Target, a DUF2795 domain-containing protein from Pseudomonadota: MNDILNRIKQNHREPSEQLSQAQEILRQSIPDEDKYQQIETLAKQAPSYEREQFGDLLSNLVLRSDSNGG

Starting minibinder: SKKEIVEIMKREIRELGKTKGVMSESEVSNLIKILDKLADKASEEELEKLEEFIEEIKSSRGYQSGVFALPKYLRELLKNN

Backbone model:
């Protein structure tokens, strides 16, 4: 979680509203499939230079729901 | 075979990771693990379709227009054991 924000700070750019919202969605108590769909929608609206960060979030969600915290 | 298809996809994903701004090393590592799990659960036909999707992204058009997102039916396979 903090790694994504730290990588953005290292790139000297403020996170977009879309990336900030994606981080908030990850904290919510809703099903991971709902998180996935919402974050995927935000990724399509986000600036293209944030696509790696969204890819990280989405791939981690798939593994997290399967591996119980892995 | 499914193992061959999975190895082709892993190679393609690793190549995407070599291009900055396309796919991070973290995403590459995650997708490789996902592909290994899918090899146990998905049919050969399903894996062939995913490989075709990755080829479209590798040509840059799909990834330039969006984030690589695993199709929902494959995500559901992973959850069903």
């Amino acid at each position: 979680m903090n790694d994504i924000l730290n990588r953005i700070k290292q790139n000297h750019r403020e996170p977009s509203e879309q990336l900030s919202q994606a981080q908030e969605i990850l904290r919510q108590s809703i099903p991971d499939e709902d998180k996935y769909q919402q974050i995927e929608t935000l990724a399509k609206q986000a600036p293209s230079y944030e696509r790696e960060q969204f890819g990280d979030l989405l791939s981690n969600l798939v593994l997290r729901s399967d591996s119980n915290g892995g | 075979s499914k193992k061959e298809i999975v190895e082709i996809m892993k190679r393609e994903i690793r190549e995407l990771g070599k291009t900055k701004g396309v796919m991070s090393e973290s995403e590459v590592s995650n997708l490789i693990k996902i592909l290994d799990k899918l090899a146990d659960k998905a049919s050969e036909e399903e894996l062939e379709k995913l490989e075709e999707f990755i080829e479209e992204i590798k040509s840059s058009r799909g990834y330039q227009s969006g984030v690589f997102a695993l199709p929902k039916y494959l995500r559901e396979l992973l959850k069903n054991n």

No experiment stands behind these structures or binding outcomes; all are computed predictions.

## Trial 1: K33->W

With K33->W, predicted binding deteriorated sharply versus the reference (the best design so far, here the starting one). Binder K33, in helix 2, had rested against target L63, and the variant could not be placed reliably on the target. Lysine offers a slim, flexible hydrocarbon stem to a neighbouring leucine, and a rigid indole may have been too bulky to take its place.

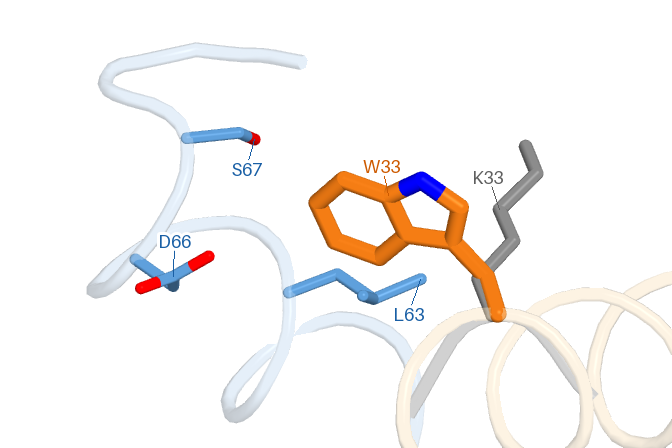
K33->W near target L63, D66 and S67, with the old side chain gray, the new one orange and target residues blue. Dashes in these pictures mark polar contacts in a single prediction; the discussion ignores those that don't recur across predictions.

## Trial 2: G21->L

For G21->L, the model expected binding to fall. G21, in a binder loop, had formed a backbone hydrogen bond with target E52, whereas leucine made no lasting contact. Glycine can adopt backbone angles that are costly for other residues, so the loop may have needed that freedom to approach the target.

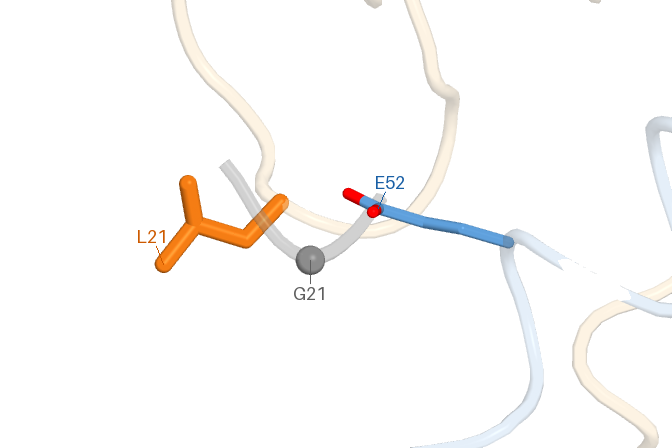
G21->L, shown with target E52.

## Trial 3: E27->Y + N30->W + V67->H

The E27->Y + N30->W + V67->H variant was predicted to bind far more weakly than the reference. In binder helix 2, E27 had contacted target G55 and D56, while N30 had hydrogen-bonded to target S59 and N60. In helix 4, V67 had lain against target A43, R51 and F54. No dependable binding mode remained. The larger rings may have crowded the interface, but no single mutation could be blamed.

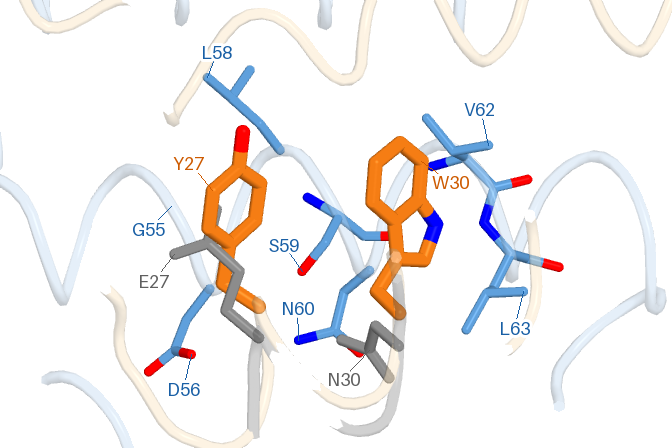
N30->W and E27->Y overlaid on the reference pose, with target G55, D56, S59, N60 and L63.

## Trial 4: N30->F

Carrying N30->F, the binder was expected to bind the target much less readily. The asparagine in helix 2 had hydrogen-bonded to target S59 and N60 and fitted against S59 and L63; with phenylalanine, the model found no convincing complex. A phenyl ring adds bulk and cannot replace an amide's hydrogen bonds, which suggested that this site suited a compact, polar side chain.

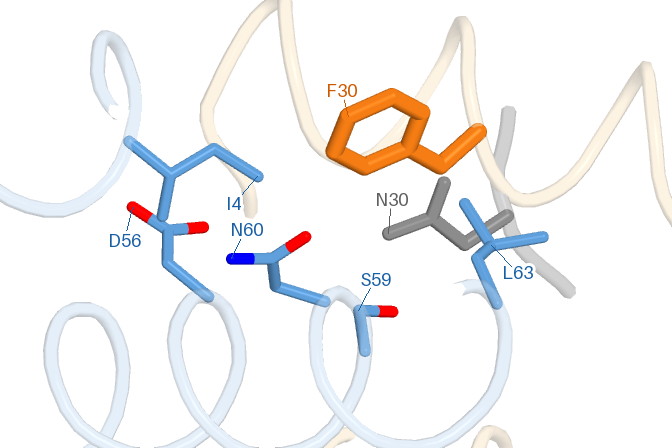
N30->F among target I4, D56, S59, N60 and L63.

## Trial 5: L70->A

For L70->A, modelled binding deteriorated relative to the reference. L70, in binder helix 4, had made a backbone hydrogen bond to target Y36, and alanine kept no stable contact. Binder F68 gained packing against target A43, R51 and L58, but binder N30, V67 and A69 lost their contacts with target N60, A43 and E40, respectively. Alanine has the same backbone groups as leucine, so the smaller side chain probably acted indirectly, by changing how the helix sat.

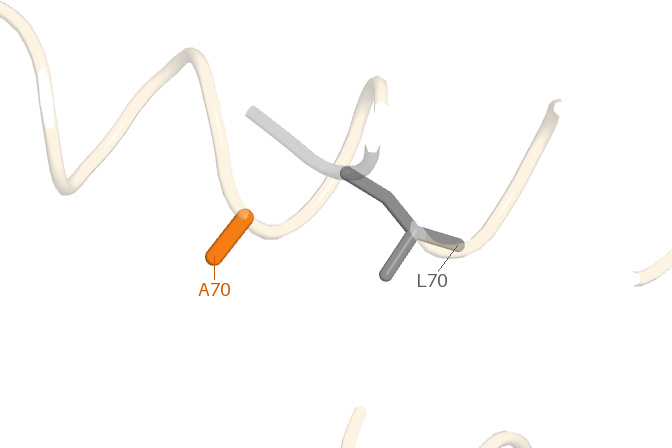
L70->A, with the old binder overlaid on the new pose and no target residue near enough to draw.

## Trial 6: I34->Y + A69->Y + K79->L

Per the model, binding after I34->Y + A69->Y + K79->L moved steeply downward. I34, in binder helix 2, had packed against target V62 and L63. In helix 4, A69 had met target Y36 and E40, and K79 had formed a salt bridge with target E33. The variant had no trustworthy placement. Crowding by either tyrosine or loss of the charge pair could have contributed.

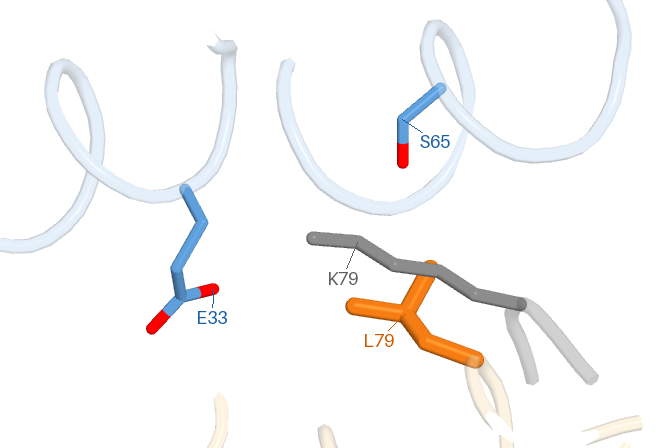
K79->L overlaid on the reference pose, with target E33 and S65.

## Trial 7: Q64->A

With Q64->A, predicted binding held about steady. Q64, in binder helix 4, had made a backbone hydrogen bond with target R51, which alanine only grazed. Neither that bond nor the glutamine side chain appeared essential, and the starting design remained the reference.

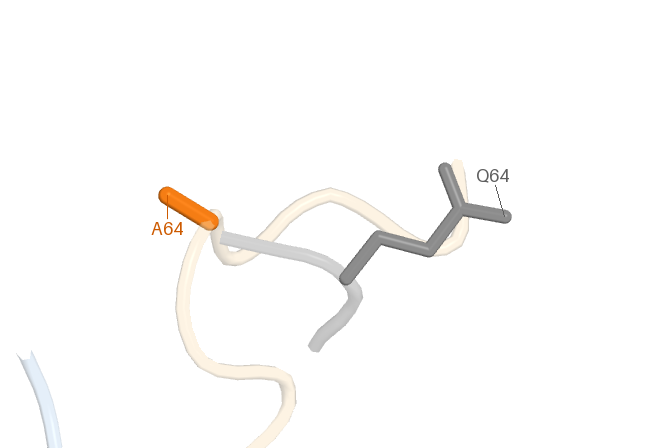
Q64->A, with the old binder overlaid on the new pose and no target residue in drawing range.

## Trial 8: P71->T

For P71->T, the model expected binding to rise, and the variant became the reference. P71, in binder helix 4, had made no persistent contact, whereas threonine packed against target L58 and S59. Elsewhere, binder K41 gained a salt bridge to target D66, and binder Q64 and F68 gained packing with target R51 and A43. Binder N30, V67 and A69 lost their contacts with target N60, A43 and E40. Proline lacks the backbone NH that a regular helix uses, so threonine may have helped both by relaxing the helix and by filling space at the interface.

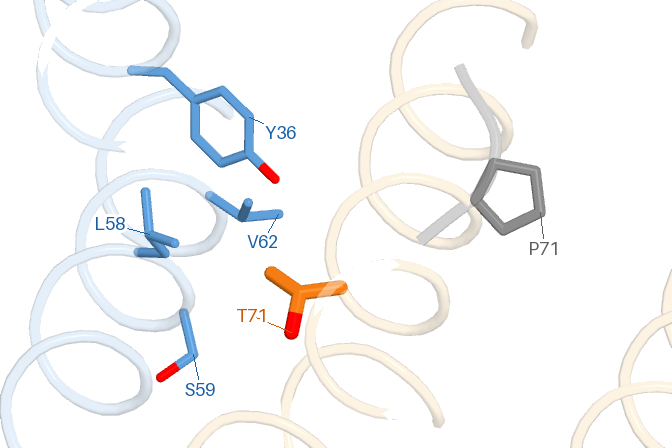
P71->T, with the old binder overlaid on the new pose beside target Y36, L58, S59 and V62.

## Trial 9: K72->R

The K72->R variant and the reference were predicted to bind about equally, so the reference stayed. Both side chains reached from binder helix 4 to form a salt bridge with target E40, suggesting that either positive group would serve. Binder V22 and S24 picked up contacts with target R51 and E52, while binder T71 lost its packing against target S59, with no evident net gain.

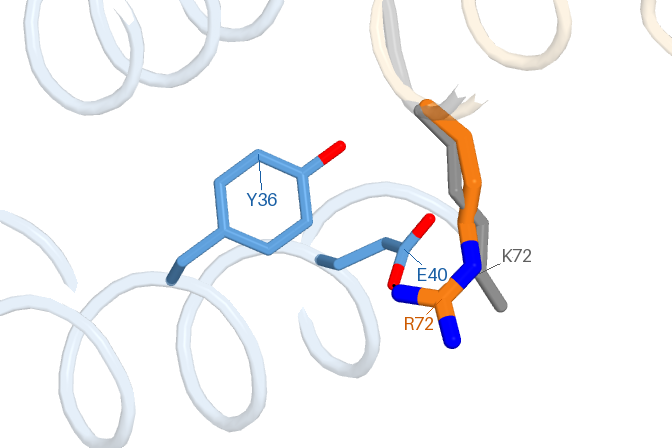
K72->R beside target Y36 and E40.

## Trial 10: V22->R

Carrying V22->R, the binder was expected to bind much as before, and the mutation was not kept. The loop valine had only brushed target R51 and E52, and arginine found no consistent partner. Merely placing a positive charge near a target glutamate did not produce a salt bridge.

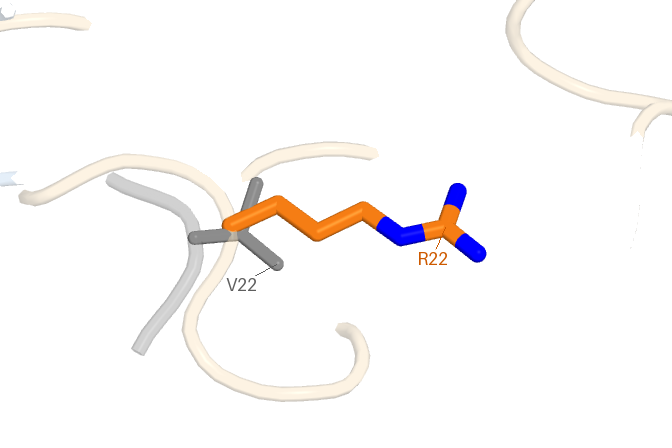
V22->R, with no target residue close enough to show.

## Trial 11: N30->I + K37->D + T71->Y

For N30->I + K37->D + T71->Y, computed binding deteriorated greatly relative to the reference. In binder helix 2, N30 had hydrogen-bonded to target S59, and K37 had leaned on target L63 and formed a salt bridge with D66. Binder T71 had fitted against target L58 and S59. No reliable complex emerged. Each mutation had a plausible cost, though none was isolated: isoleucine removed a polar group, aspartate put negative charge near an acid, and tyrosine needed more room than threonine.

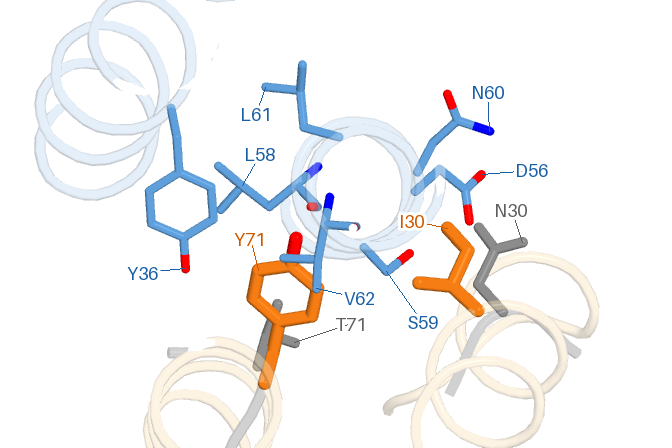
T71->Y and N30->I overlaid on the reference pose, with target Y36, L58, S59, N60 and V62.

## Trial 12: E27->R + I34->S + R75->D

Per the model, binding after E27->R + I34->S + R75->D dropped far below that of the reference. Binder E27 had sat against target G55, near the like charge of D56. Binder I34 had covered target V62 and L63, and R75, in helix 4, had lain along target Y36 and V62. The variant's position on the target was uncertain. Any charge relief at position 27 may have been outweighed by lost nonpolar packing, since serine and aspartate are short and polar, but the new arginine could also have hurt.

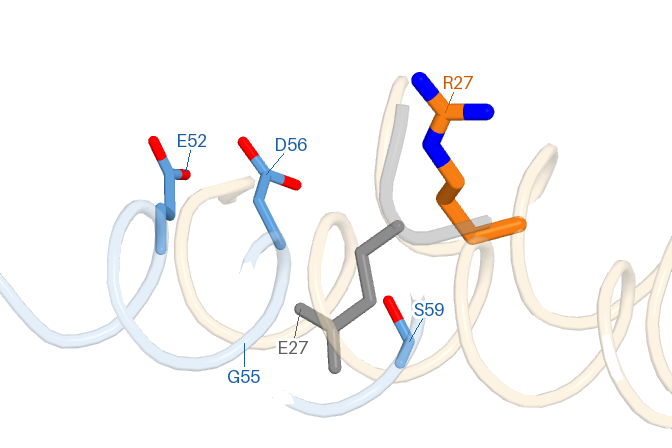
E27->R overlaid on the reference pose, with target E52, G55, D56 and S59.

## Trial 13: E27->P

With E27->P, predicted binding deteriorated versus the reference. Proline packed against target G55 and D56 and removed the like-charge pairing with D56, but the backbone hydrogen bond to that residue disappeared. Proline cannot donate such a bond and can distort a helix, so keeping the backbone interaction in binder helix 2 probably mattered more than removing the charge.

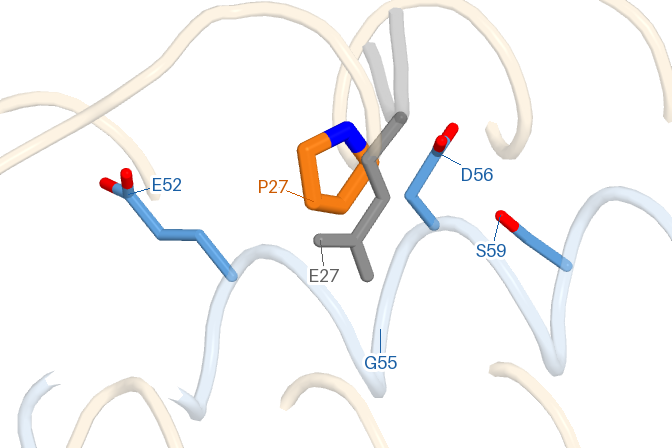
E27->P beside target E52, G55, D56 and S59.

## Trial 14: S65->E

For S65->E, the model expected binding to hold roughly level, and the reference was unchanged. S65, in binder helix 4, had made only glancing contact with target R51. Glutamate could in principle have paired with that arginine, but it settled on no target residue, consistent with a position at the edge of the interface.

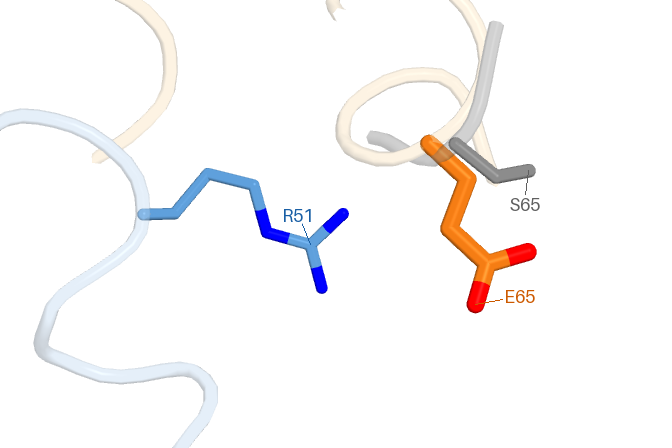
S65->E, shown with target R51.

## Trial 15: E27->R + G66->A + F68->M

The E27->R + G66->A + F68->M variant was predicted to bind much more weakly than the reference. Binder R27 still met target G55 but lacked the backbone hydrogen bond to D56. In helix 4, position 66 had no regular partner before or after. Binder F68 had nestled among target A43, R51, F54 and L58, a patch that methionine only skimmed. Loss of the ring's packing and of the hydrogen bond were both plausible causes, and an indirect effect of the alanine could not be excluded.

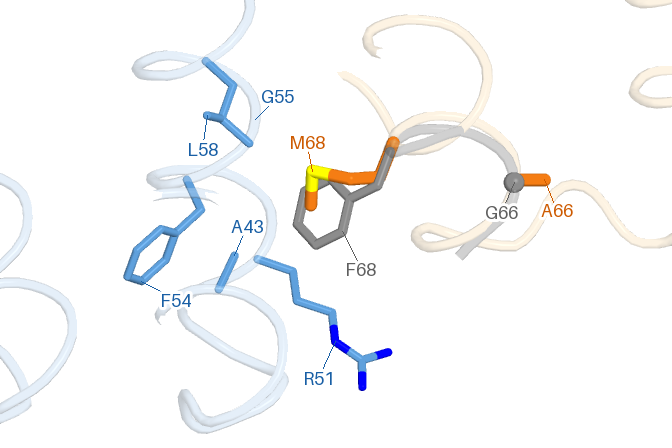
F68->M and G66->A with target A43, R51, F54, G55 and L58.

## Trial 16: R75->F

Carrying R75->F, the binder was expected to bind the target more readily, and it became the reference. Arginine had packed against target Y36 and V62; phenylalanine kept both and extended to target D32 and E33. Binder T71 and K72 also gained packing against target Y36, with K72 adding a backbone hydrogen bond to it, while binder F68 lost touch with target A43. A flat, nonpolar ring likely suited the tyrosine and valine better and helped seat helix 4 against them.

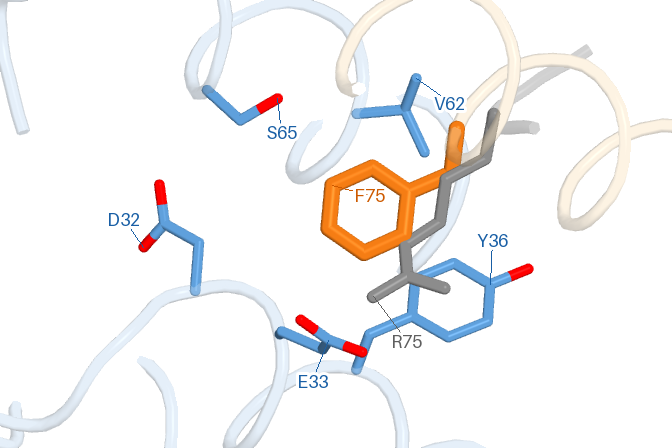
R75->F among target D32, E33, Y36, V62 and S65.

## Trial 17: E27->H + G62->Q + K72->R

For E27->H + G62->Q + K72->R, modelled binding improved, and all three mutations passed into the reference. Binder H27 kept the packing against target G55 and the backbone hydrogen bond to D56, without glutamate's like charge. Q62, in a binder loop, made no sustained contact, like the glycine before it. Binder R72 preserved lysine's interactions with target Y36 and E40, and binder N30 regained its hydrogen bond to target N60. Relief of charge repulsion was a reasonable explanation, especially as K72->R alone had been neutral earlier, but the contributions were not separated.

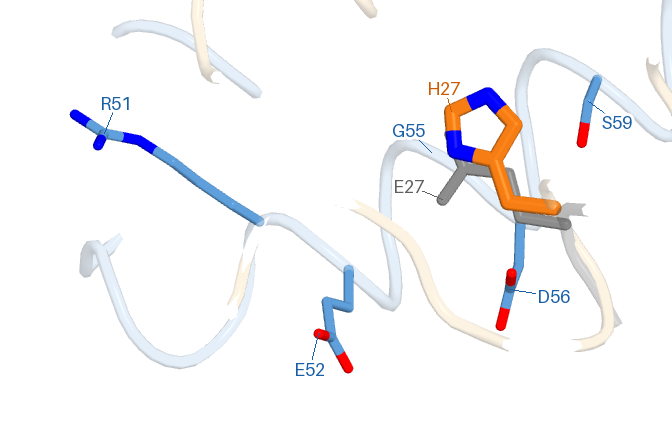
E27->H beside target R51, E52, G55, D56 and S59.

## Trial 18: F75->Q

Per the model, binding after F75->Q moved downward relative to the reference. Glutamine still reached target Y36 and V62 but lost phenylalanine's contact with target E33. Arginine had also touched that tyrosine and valine yet fared worse than phenylalanine, so the broad nonpolar face of the ring seemed to be what counted.

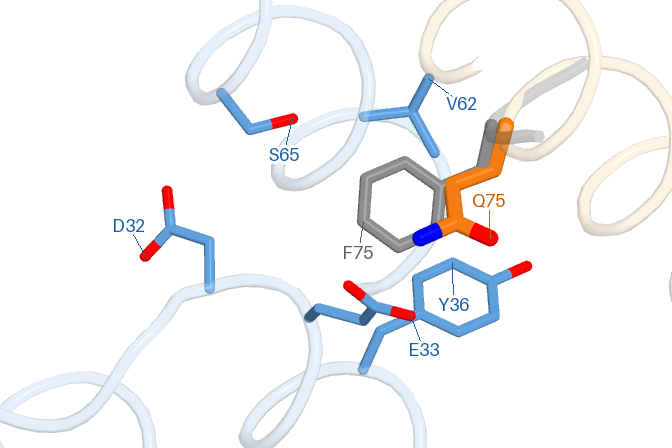
F75->Q among target D32, E33, Y36, V62 and S65.

## Trial 19: F68->W

With F68->W, predicted binding deteriorated versus the reference. Binder F68 had lain against target R51, F54, G55 and L58. Tryptophan gave up G55, kept the others and added target E40 and A43. The contacts alone did not explain the decline, though the larger ring may have fitted less comfortably.

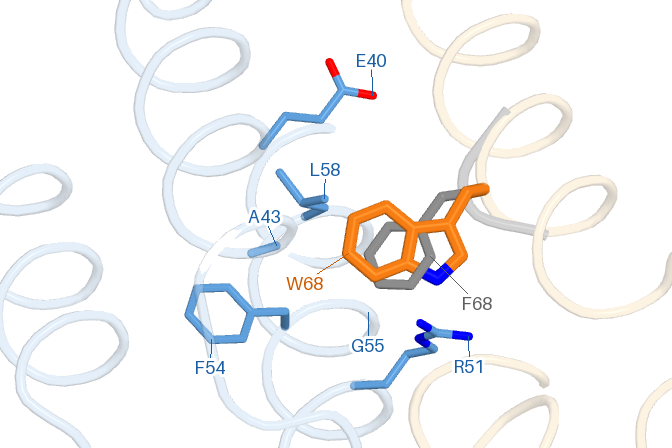
F68->W among target E40, A43, R51, F54, G55 and L58.

## Final design

The best design came from trial 17 and carried E27->H + G62->Q + P71->T + K72->R + R75->F. It was predicted to bind far better than the starting design, with a confidently modelled interface.

Final sequence: SKKEIVEIMKREIRELGKTKGVMSESHVSNLIKILDKLADKASEEELEKLEEFIEEIKSSRQYQSGVFALTRYLFELLKNN

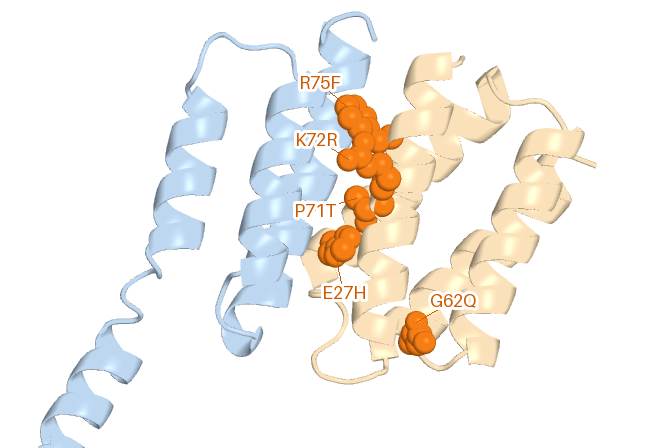
The final complex, with the target pale blue, the binder pale orange and side chains that differ from the start as orange spheres.

## What the predictions favored

In binder helix 4, the predictions favored phenylalanine at position 68, against target R51, F54, G55 and L58, and at position 75, against target E33, Y36 and V62. Between them, they preferred threonine to proline at 71 and accepted either lysine or arginine at 72, opposite target E40. Binder K79 paired with target E33, though it was never mutated alone.

In binder helix 2, the favored arrangement had histidine at 27, keeping the backbone hydrogen bond to target D56 without a negative charge, and a small, polar asparagine at 30 for target S59 and N60. Binder K33, I34 and K37 supplied aliphatic packing around target L63, with K37 also pairing with target D66; I34 and K37 were only changed alongside other residues.

Binder positions 22, 64 and 65 tolerated the mutations tried, without predicted gain. The predictions argued against large rings at 30 and 33, proline at 27, tryptophan at 68 and glutamine at 75, as well as against enlarging the binder's G21 or trimming its L70.